The target is a DUF3168 domain-containing protein from Microbacteriaceae.

Target sequence: MRFADVEAAVIPFIKARAGGVTVSTKVPATRPATFVRAWANGGAAINRVLEDVQVTVDVWAPSQPAASALAATIRTAFLNDLQAAFPLVRGVSEVTRPYSQPDETSERYRATYSLRVRATRT

Starting nanobody, numbered sequentially along the chain: QVQLQESGGGLVQAGGSLRLSCAASGTLSNFVYMGWYRQAPGKEREFVATIWSTGSLSYADSVKGRFTISRDNAKNTVYLQMNSLKPEDTAVYYCAVLLLDISSEPYWGQGTQVTVSS

In silico complex, binder last:
Amino acid sequence: MRFADVEAAVIPFIKARAGGVTVSTKVPATRPATFVRAWANGGAAINRVLEDVQVTVDVWAPSQPAASALAATIRTAFLNDLQAAFPLVRGVSEVTRPYSQPDETSERYRATYSLRVRATRT
Amino acid sequence: QVQLQESGGGLVQAGGSLRLSCAASGTLSNFVYMGWYRQAPGKEREFVATIWSTGSLSYADSVKGRFTISRDNAKNTVYLQMNSLKPEDTAVYYCAVLLLDISSEPYWGQGTQVTVSS
């Protein structure tokens, strides 16, 4: 699985577990009041068939408690459900717990995860 | 704390309509979203439709144009109007509410069965 494949898997997974929230790999030009950005932003090969892929998840909402609650829901989904949903994911660990990192106009929570992923032959 | 009670499920022929209701007991003034998920036998629970505290609506692609979510604030009730039902809509439908509380998970109802026959 390549970085692009990890993002393609994670986006619909988050949307499904987080109430159908808007999720993308980039901040949209027209921002919804509540939305999520998720993208692969690092990692390392372990060997020829395994790698760790770092995924960052940013949650925006109109209030800090709303962003925090949604980030916590996504955290639970990553830690409890992601590995079962994607057999090529061999492990999920938390790099940072969700923490407040507001931008100029919106409340934002950021969390980072390490996904251990088995490579495919393709 | 919130308790959720679904109603309105049943057996319906393909092309028919059903309206699901979810009544909440307790305080809903501090919610993030309210909505519906469904689970067919042997499948994972999947997102169907939500209404957000901002007023925004979200729908799964498989139900867009056929299902409508709405809310009655006075009755603490959320509705799912399901039109043009298909056999693949057969599932247990669960009400879900994400609150602004300590819990990291939504509150869930017990579910109501919807069966769509051909």

All structures and binding effects described here are computed rather than measured.

The first mutant swaps W to H at position 52, in the nanobody's CDR2, and predicted affinity falls. The large ring of W52 lies against target G19, V21, T34 and L70, whereas H keeps only a hydrogen bond to the G19 backbone. That bond probably cannot repay the lost nonpolar surface, and the starting design remains the reference, the best design so far.

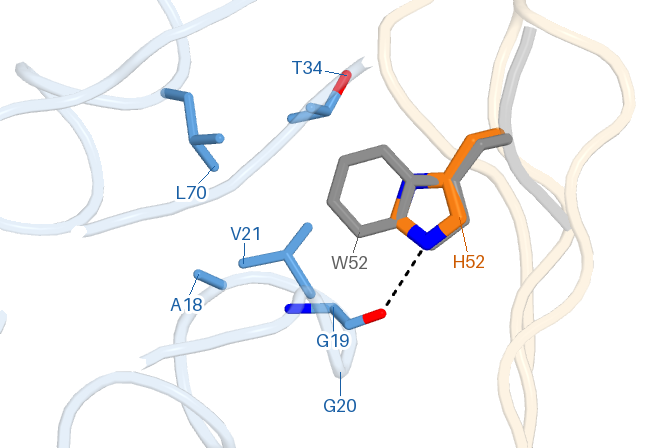
W to H at position 52 near target G19, V21, T34 and L70, with the old side chain gray, the new one orange and target residues blue. Throughout, dashed lines are the polar contacts of just the one model drawn; the text follows the consensus of the predictions, so the two can differ.

The next mutant combines T to R at position 50, T to K at 54, S to T at 58 and P to L at 106. It is expected to be a much weaker binder, and no reliable complex is predicted. In the reference, binder T50 and S58 hydrogen-bond to the backbone of target G19 and G20, while T54 rests on target P62. A long R may not fit so near the target's main chain, although no single swap can be blamed.

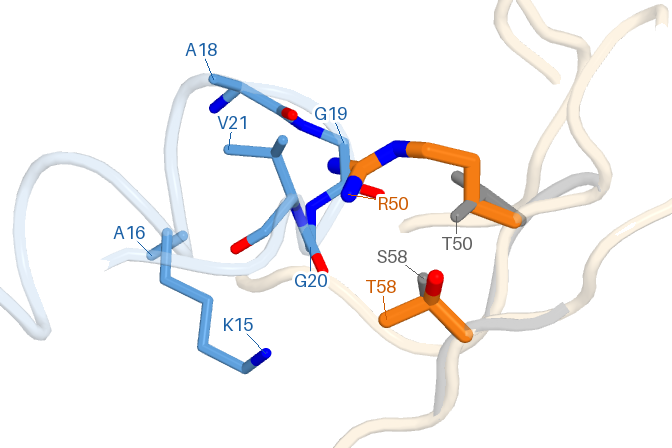
T to R at position 50 and T to S's neighboring site, S to T at 58, overlaid on the reference pose near target G19 and G20.

With Y to F at position 33 in CDR1 and L to P at 100 in CDR3, the modelled interaction gets stronger. F33 keeps the contact with target G19 and adds A18. P100 sits against target P65, at the start of a helix, where L touched both P65 and A66. Proline restricts its own backbone and may hold CDR3 in a suitable shape, but the two effects are not separated. This mutant becomes the reference.

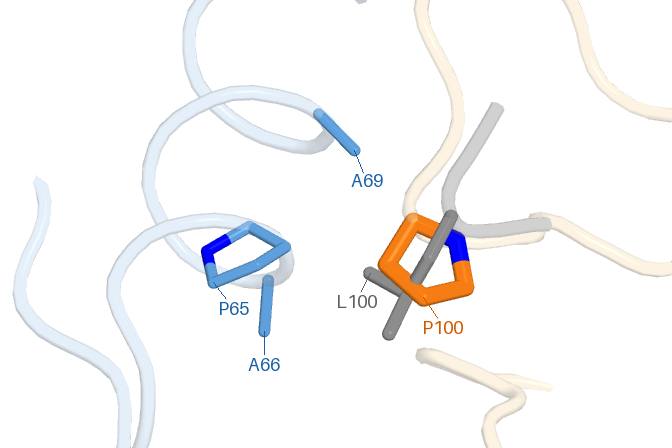
L to P at position 100, beside target P65, A66 and A69.

Swapping L to S at position 98 and S to R at 104, both in CDR3, brings a large predicted loss. L98 covers target L70, whereas the small, polar S only grazes T73. At 104, S contacts target A72 and hydrogen-bonds with T73 and T76, while R merely skims the helix. Losing a hydrophobic contact and these hydrogen bonds together plausibly explains the result.

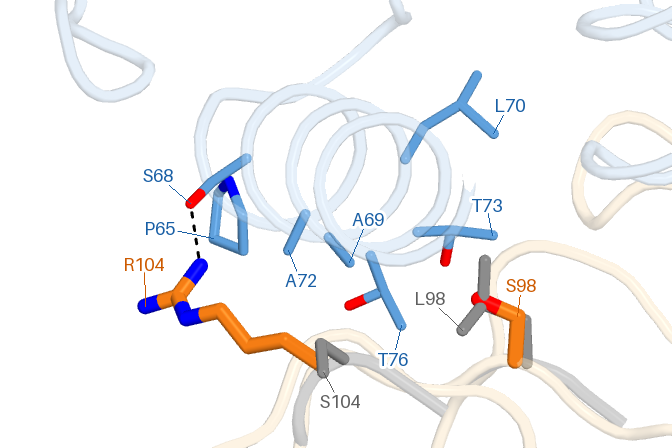
S to R at position 104 and L to S at 98, along target A69, L70, A72, T73 and T76.

Predicted affinity rises with D to E at position 101 in CDR3. The swap keeps the negative charge and adds one carbon, yet the residue stays peripheral, brushing target P65 as well as A69. Elsewhere, binder F47 gains contact with target A16 and L98 with A69, and binder Y37 moves a hydrogen bond from the backbone of A16 to that of R17. Other contacts disappear, so the benefit may come from a small resettling of the interface. E101 is carried into the new reference.

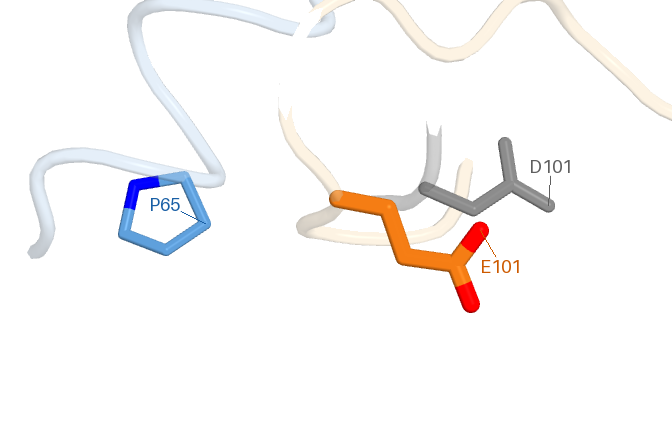
D to E at position 101, next to target P65.

A mutant with P to V at position 100 is expected to be a much weaker binder. Both side chains touch target P65 and A66 in this comparison, so the local contacts do not explain the drop. Farther along CDR3, however, L98 loses target A69 and S103 loses its backbone hydrogen bond to target S68. This suggests that proline helps shape the loop in a way that V cannot.

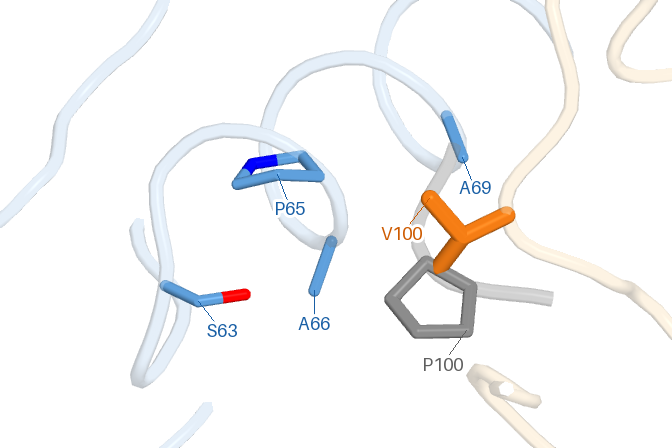
P to V at position 100, facing target P65, A66 and A69.

T to S at position 50 in CDR2 leaves predicted affinity essentially unchanged. S gives up some packing against target G19 but retains the hydrogen bond to its backbone. The hydroxyl shared by the two residues thus appears to matter more than the methyl group of T. The reference keeps T50.

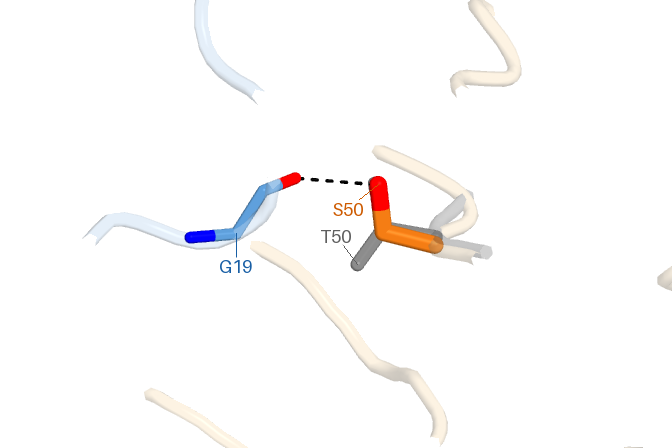
T to S at position 50, beside target G19.

The modelled interaction gets far weaker when F to T at position 33, T to M at 54, S to E at 58 and P to E at 100 are combined. This mutant has no dependable placement on the target. It removes the aromatic ring over target G19, the hydroxyl that bonds to G20 and the proline against P65 and A66. The new acidic side chains may also be costly to bury against these uncharged sites.

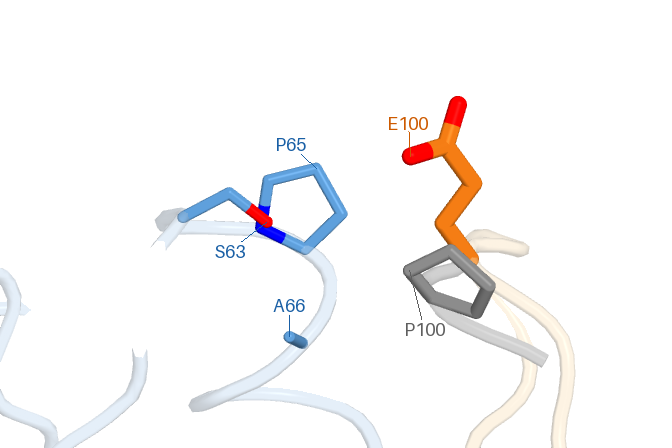
P to E at position 100, overlaid on the reference pose near target S63, P65 and A66.

On its own, P to D at position 100 causes a large predicted loss. D makes no lasting contact with the target, and the nanobody adopts a different pose. Target P65 and A66 offer a carboxylate little to replace the water around it, and the loop also loses the constraint of proline. Either effect could contribute.

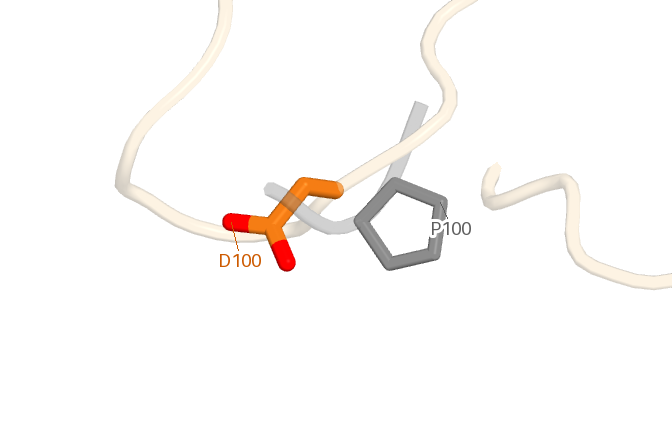
P to D at position 100, with the old binder laid onto the new pose and no target residue close enough to draw.

Another mutant carries T to L at position 50, L to I at 98, I to W at 102 and S to I at 104. Predicted affinity falls steeply, and the pose is too uncertain to interpret. L50 cannot offer a hydroxyl to target G19, and the CDR3 swaps alter the shapes facing target P65, A69, L70 and A72. Extra hydrophobic bulk probably fits poorly against these closely approached surfaces.

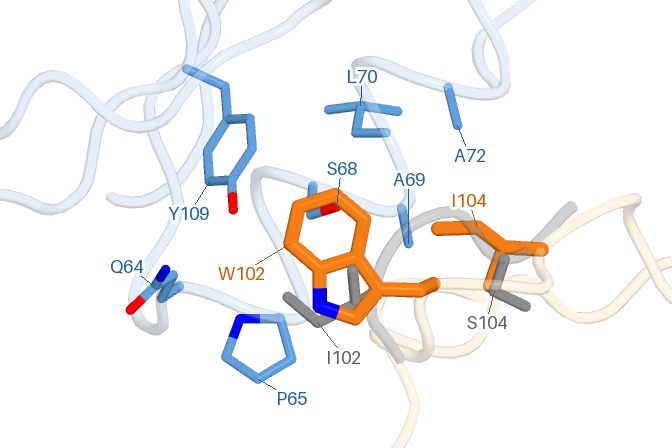
I to W at position 102 and S to I at 104, overlaid on the reference pose near target P65, S68, A69 and A72.

Pairing F to K at position 33 with P to D at 106 gives what is expected to be a far weaker binder. In the reference, F33 lies on target G19 and P106, in CDR3, on target T73. Both nonpolar rings give way to charged groups with no obvious partners, which may be why no convincing complex emerges.

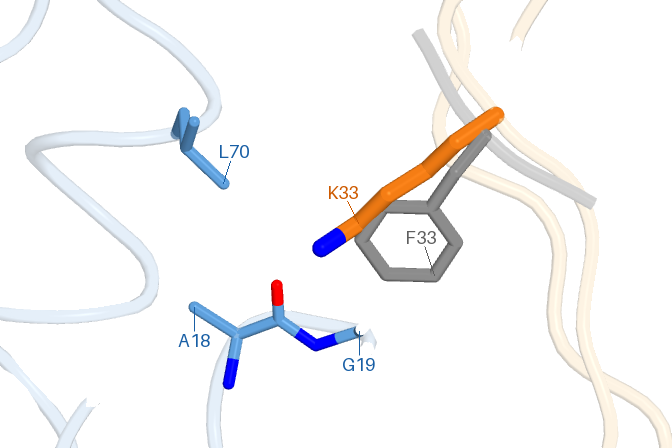
F to K at position 33, overlaid on the reference pose beside target A18, G19 and L70.

With V to L at position 32 in CDR1 and S to R at 58 in CDR2, the modelled interaction weakens sharply. L32 reaches target L70 in addition to A66, but binder L98 loses its own contact with L70. R58 hydrogen-bonds to target T22, abandoning the close fit and backbone bond that S makes at G20. The longer side chains seem to gain their contacts at the expense of better ones.

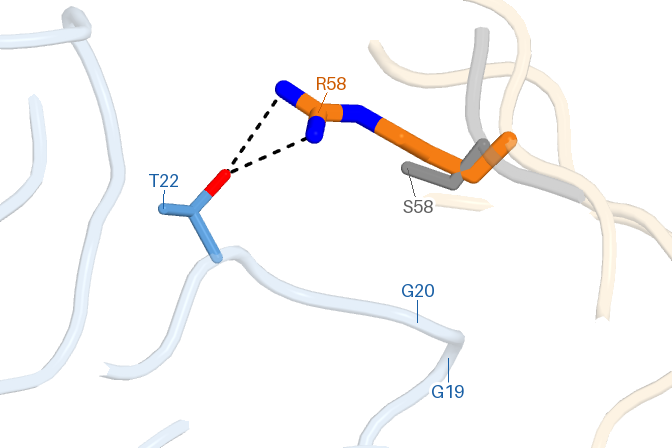
S to R at position 58, near target G19, G20 and T22.

The more conservative V to I at position 32 gives a predicted loss. I touches target A66 just as V does, but binder L98 comes away from target A69 and L70. Both enlargements of residue 32 therefore coincide with L98 leaving L70, which suggests there is little spare room here. V32 stays in the reference.

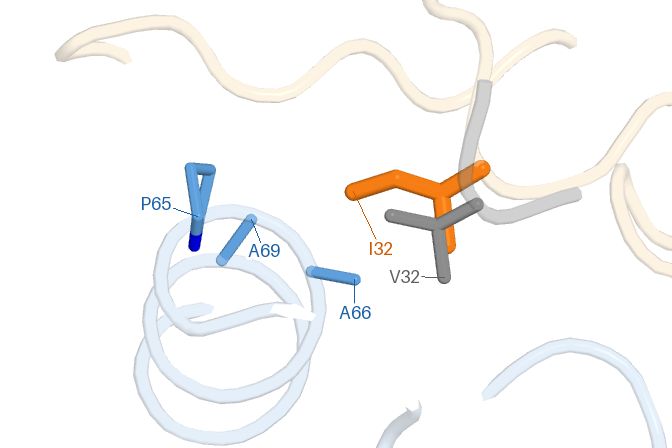
V to I at position 32, facing target P65, A66 and A69.

Predicted affinity drops heavily for E to W at position 101 together with S to V at 104. W101 spreads over target Q64, P65 and S68 and forms a main-chain hydrogen bond with P65, while V104 contacts A72 and bonds through its backbone to T76. Meanwhile, binder P100 loses target A66 and F47 loses A16. The contacts do not readily explain so large a fall, but they show that a fuller local interface need not mean a better prediction.

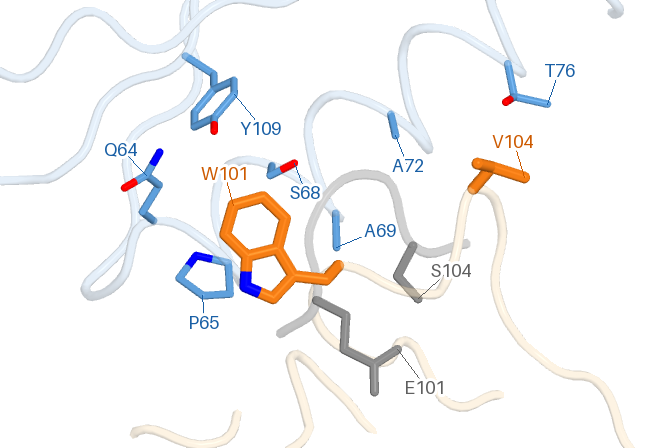
E to W at position 101 and S to V at 104, along target Q64, P65, S68, A72 and T76.

A mutant with F to S at position 33, L to W at 98, I to Y at 102 and S to W at 103 is expected to bind much more weakly. No trustworthy pose is found. The ring over target G19 is gone, and three large aromatics enter a CDR3 that already lies against target P65, S68, A69 and L70. Crowding along this helix is a plausible cause.

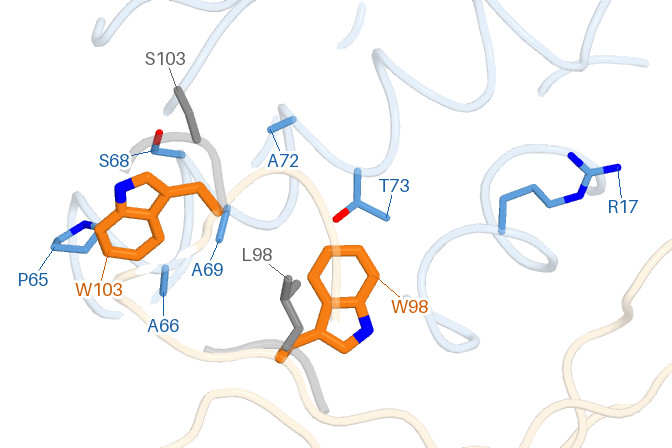
S to W at position 103 and L to W at 98, overlaid on the reference pose near target P65, S68, A69 and T73.

Combining S to D at position 29, F to Y at 33, T to S at 50 and S to G at 104 yields a predicted gain. D29, in CDR1, makes no persistent target contact. Y33 still covers target G19, and S50, neutral when tried alone, keeps its hydrogen bond there. G104 forms a backbone hydrogen bond to target T73, which S only grazes in the reference, perhaps because glycine lets the loop approach more closely. No swap can take the credit alone, and all four enter the new reference.

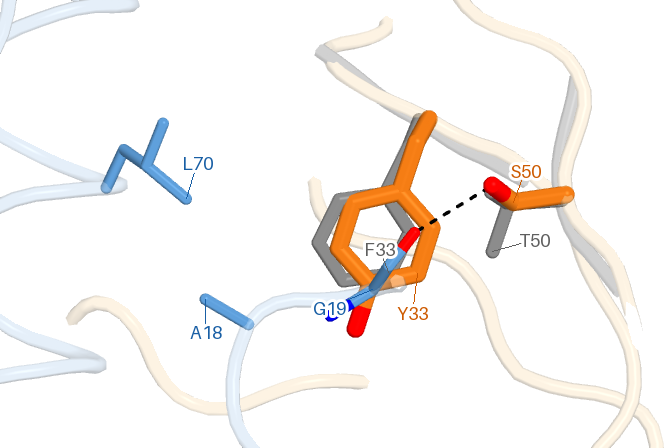
F to Y at position 33 and T to S at 50, around target A18, G19 and L70.

The modelled interaction gets weaker with Y to F at position 33 and S to G at 50. F preserves the contact with target G19, but G50 has no hydroxyl and loses the hydrogen bond to that residue. Since both Y and F appear in improved designs, the missing bond is the likelier cause, though it is not tested alone.

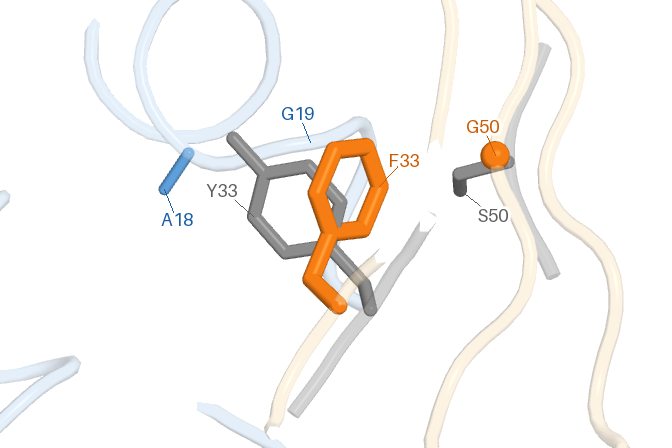
Y to F at position 33 and S to G at 50, beside target A18 and G19.

A large predicted loss follows L to T at position 98, L to M at 99, I to L at 102 and G to N at 104. The complex cannot be placed with any certainty. Residues 99 and 102 have only glancing target contacts in the reference, so suspicion falls more on shortening the side chain over target L70 and adding one beside T73.

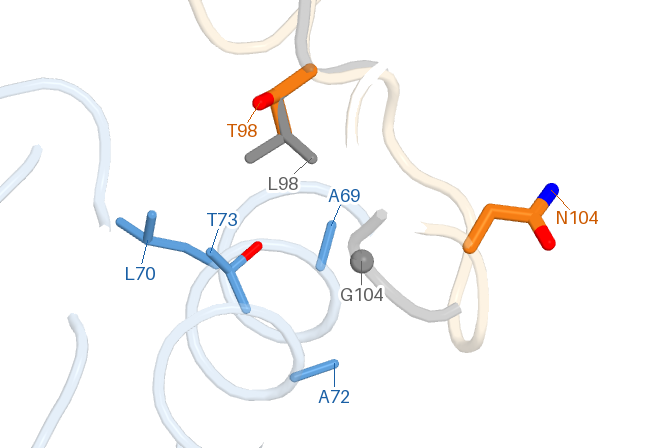
G to N at position 104 and L to T at 98, overlaid on the reference pose near target L70 and T73.

With T to S at position 54, L to E at 98, S to T at 103 and G to A at 104, predicted affinity falls sharply. The pose is again unresolved. E98 would bring a charge against the hydrophobic target L70, while S54 trims a side chain that touches target A33 and P62. Even the methyl of A104 might hinder the approach to T73, but these effects cannot be separated.

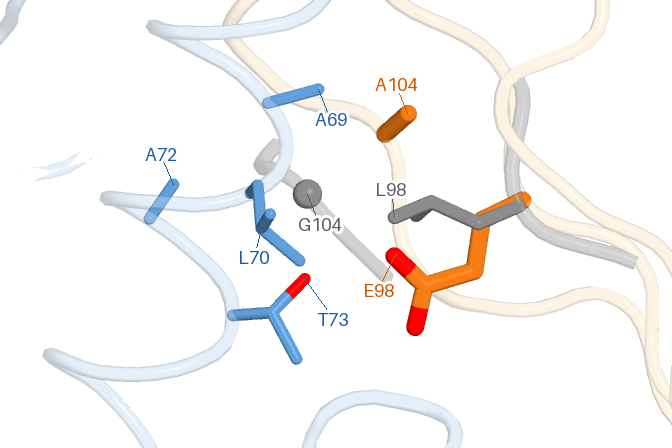
L to E at position 98 and G to A at 104, overlaid on the reference pose near target A69, L70, A72 and T73.

The best design overall is the standing reference, which differs from the start by S to D at position 29, T to S at 50, L to P at 100, D to E at 101 and S to G at 104. It is expected to be a much stronger binder than the start, and its interface is predicted with confidence.

Final sequence: QVQLQESGGGLVQAGGSLRLSCAASGTLDNFVYMGWYRQAPGKEREFVASIWSTGSLSYADSVKGRFTISRDNAKNTVYLQMNSLKPEDTAVYYCAVLLPEISGEPYWGQGTQVTVSS

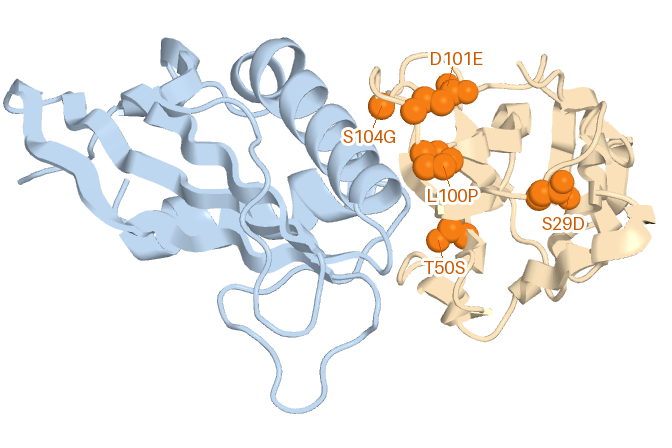
The whole final complex, with the target pale blue, the binder pale orange and the side chains that differ from the start shown as orange spheres.

The predictions favor a binder that fits closely over two parts of this target. At the loop containing target G19 and G20, they favor small hydroxyl side chains that bond to the exposed backbone, S or T at binder position 50 and S at 58. They also favor Y or F at 33 and a broad W at 52, which bridges to target L70. Framework residues, never varied here, complete this patch: binder Y37 bonds to the target backbone, F47 lies over the loop, and E44 forms a salt bridge with target R17.

Along the target helix from P65 to T73, the predictions favor compact nonpolar residues: binder V32 against A66, L98 against L70 and P100 against P65. E is preferred to D at the peripheral position 101, and G104 suits the approach to T73, although its own contribution is not isolated. They argue against enlarging residue 32, shrinking W52 or replacing P100. Mutants that put charges on the nonpolar contacts or add bulk to CDR3 also fare badly in the models, though most of that evidence comes from combined swaps.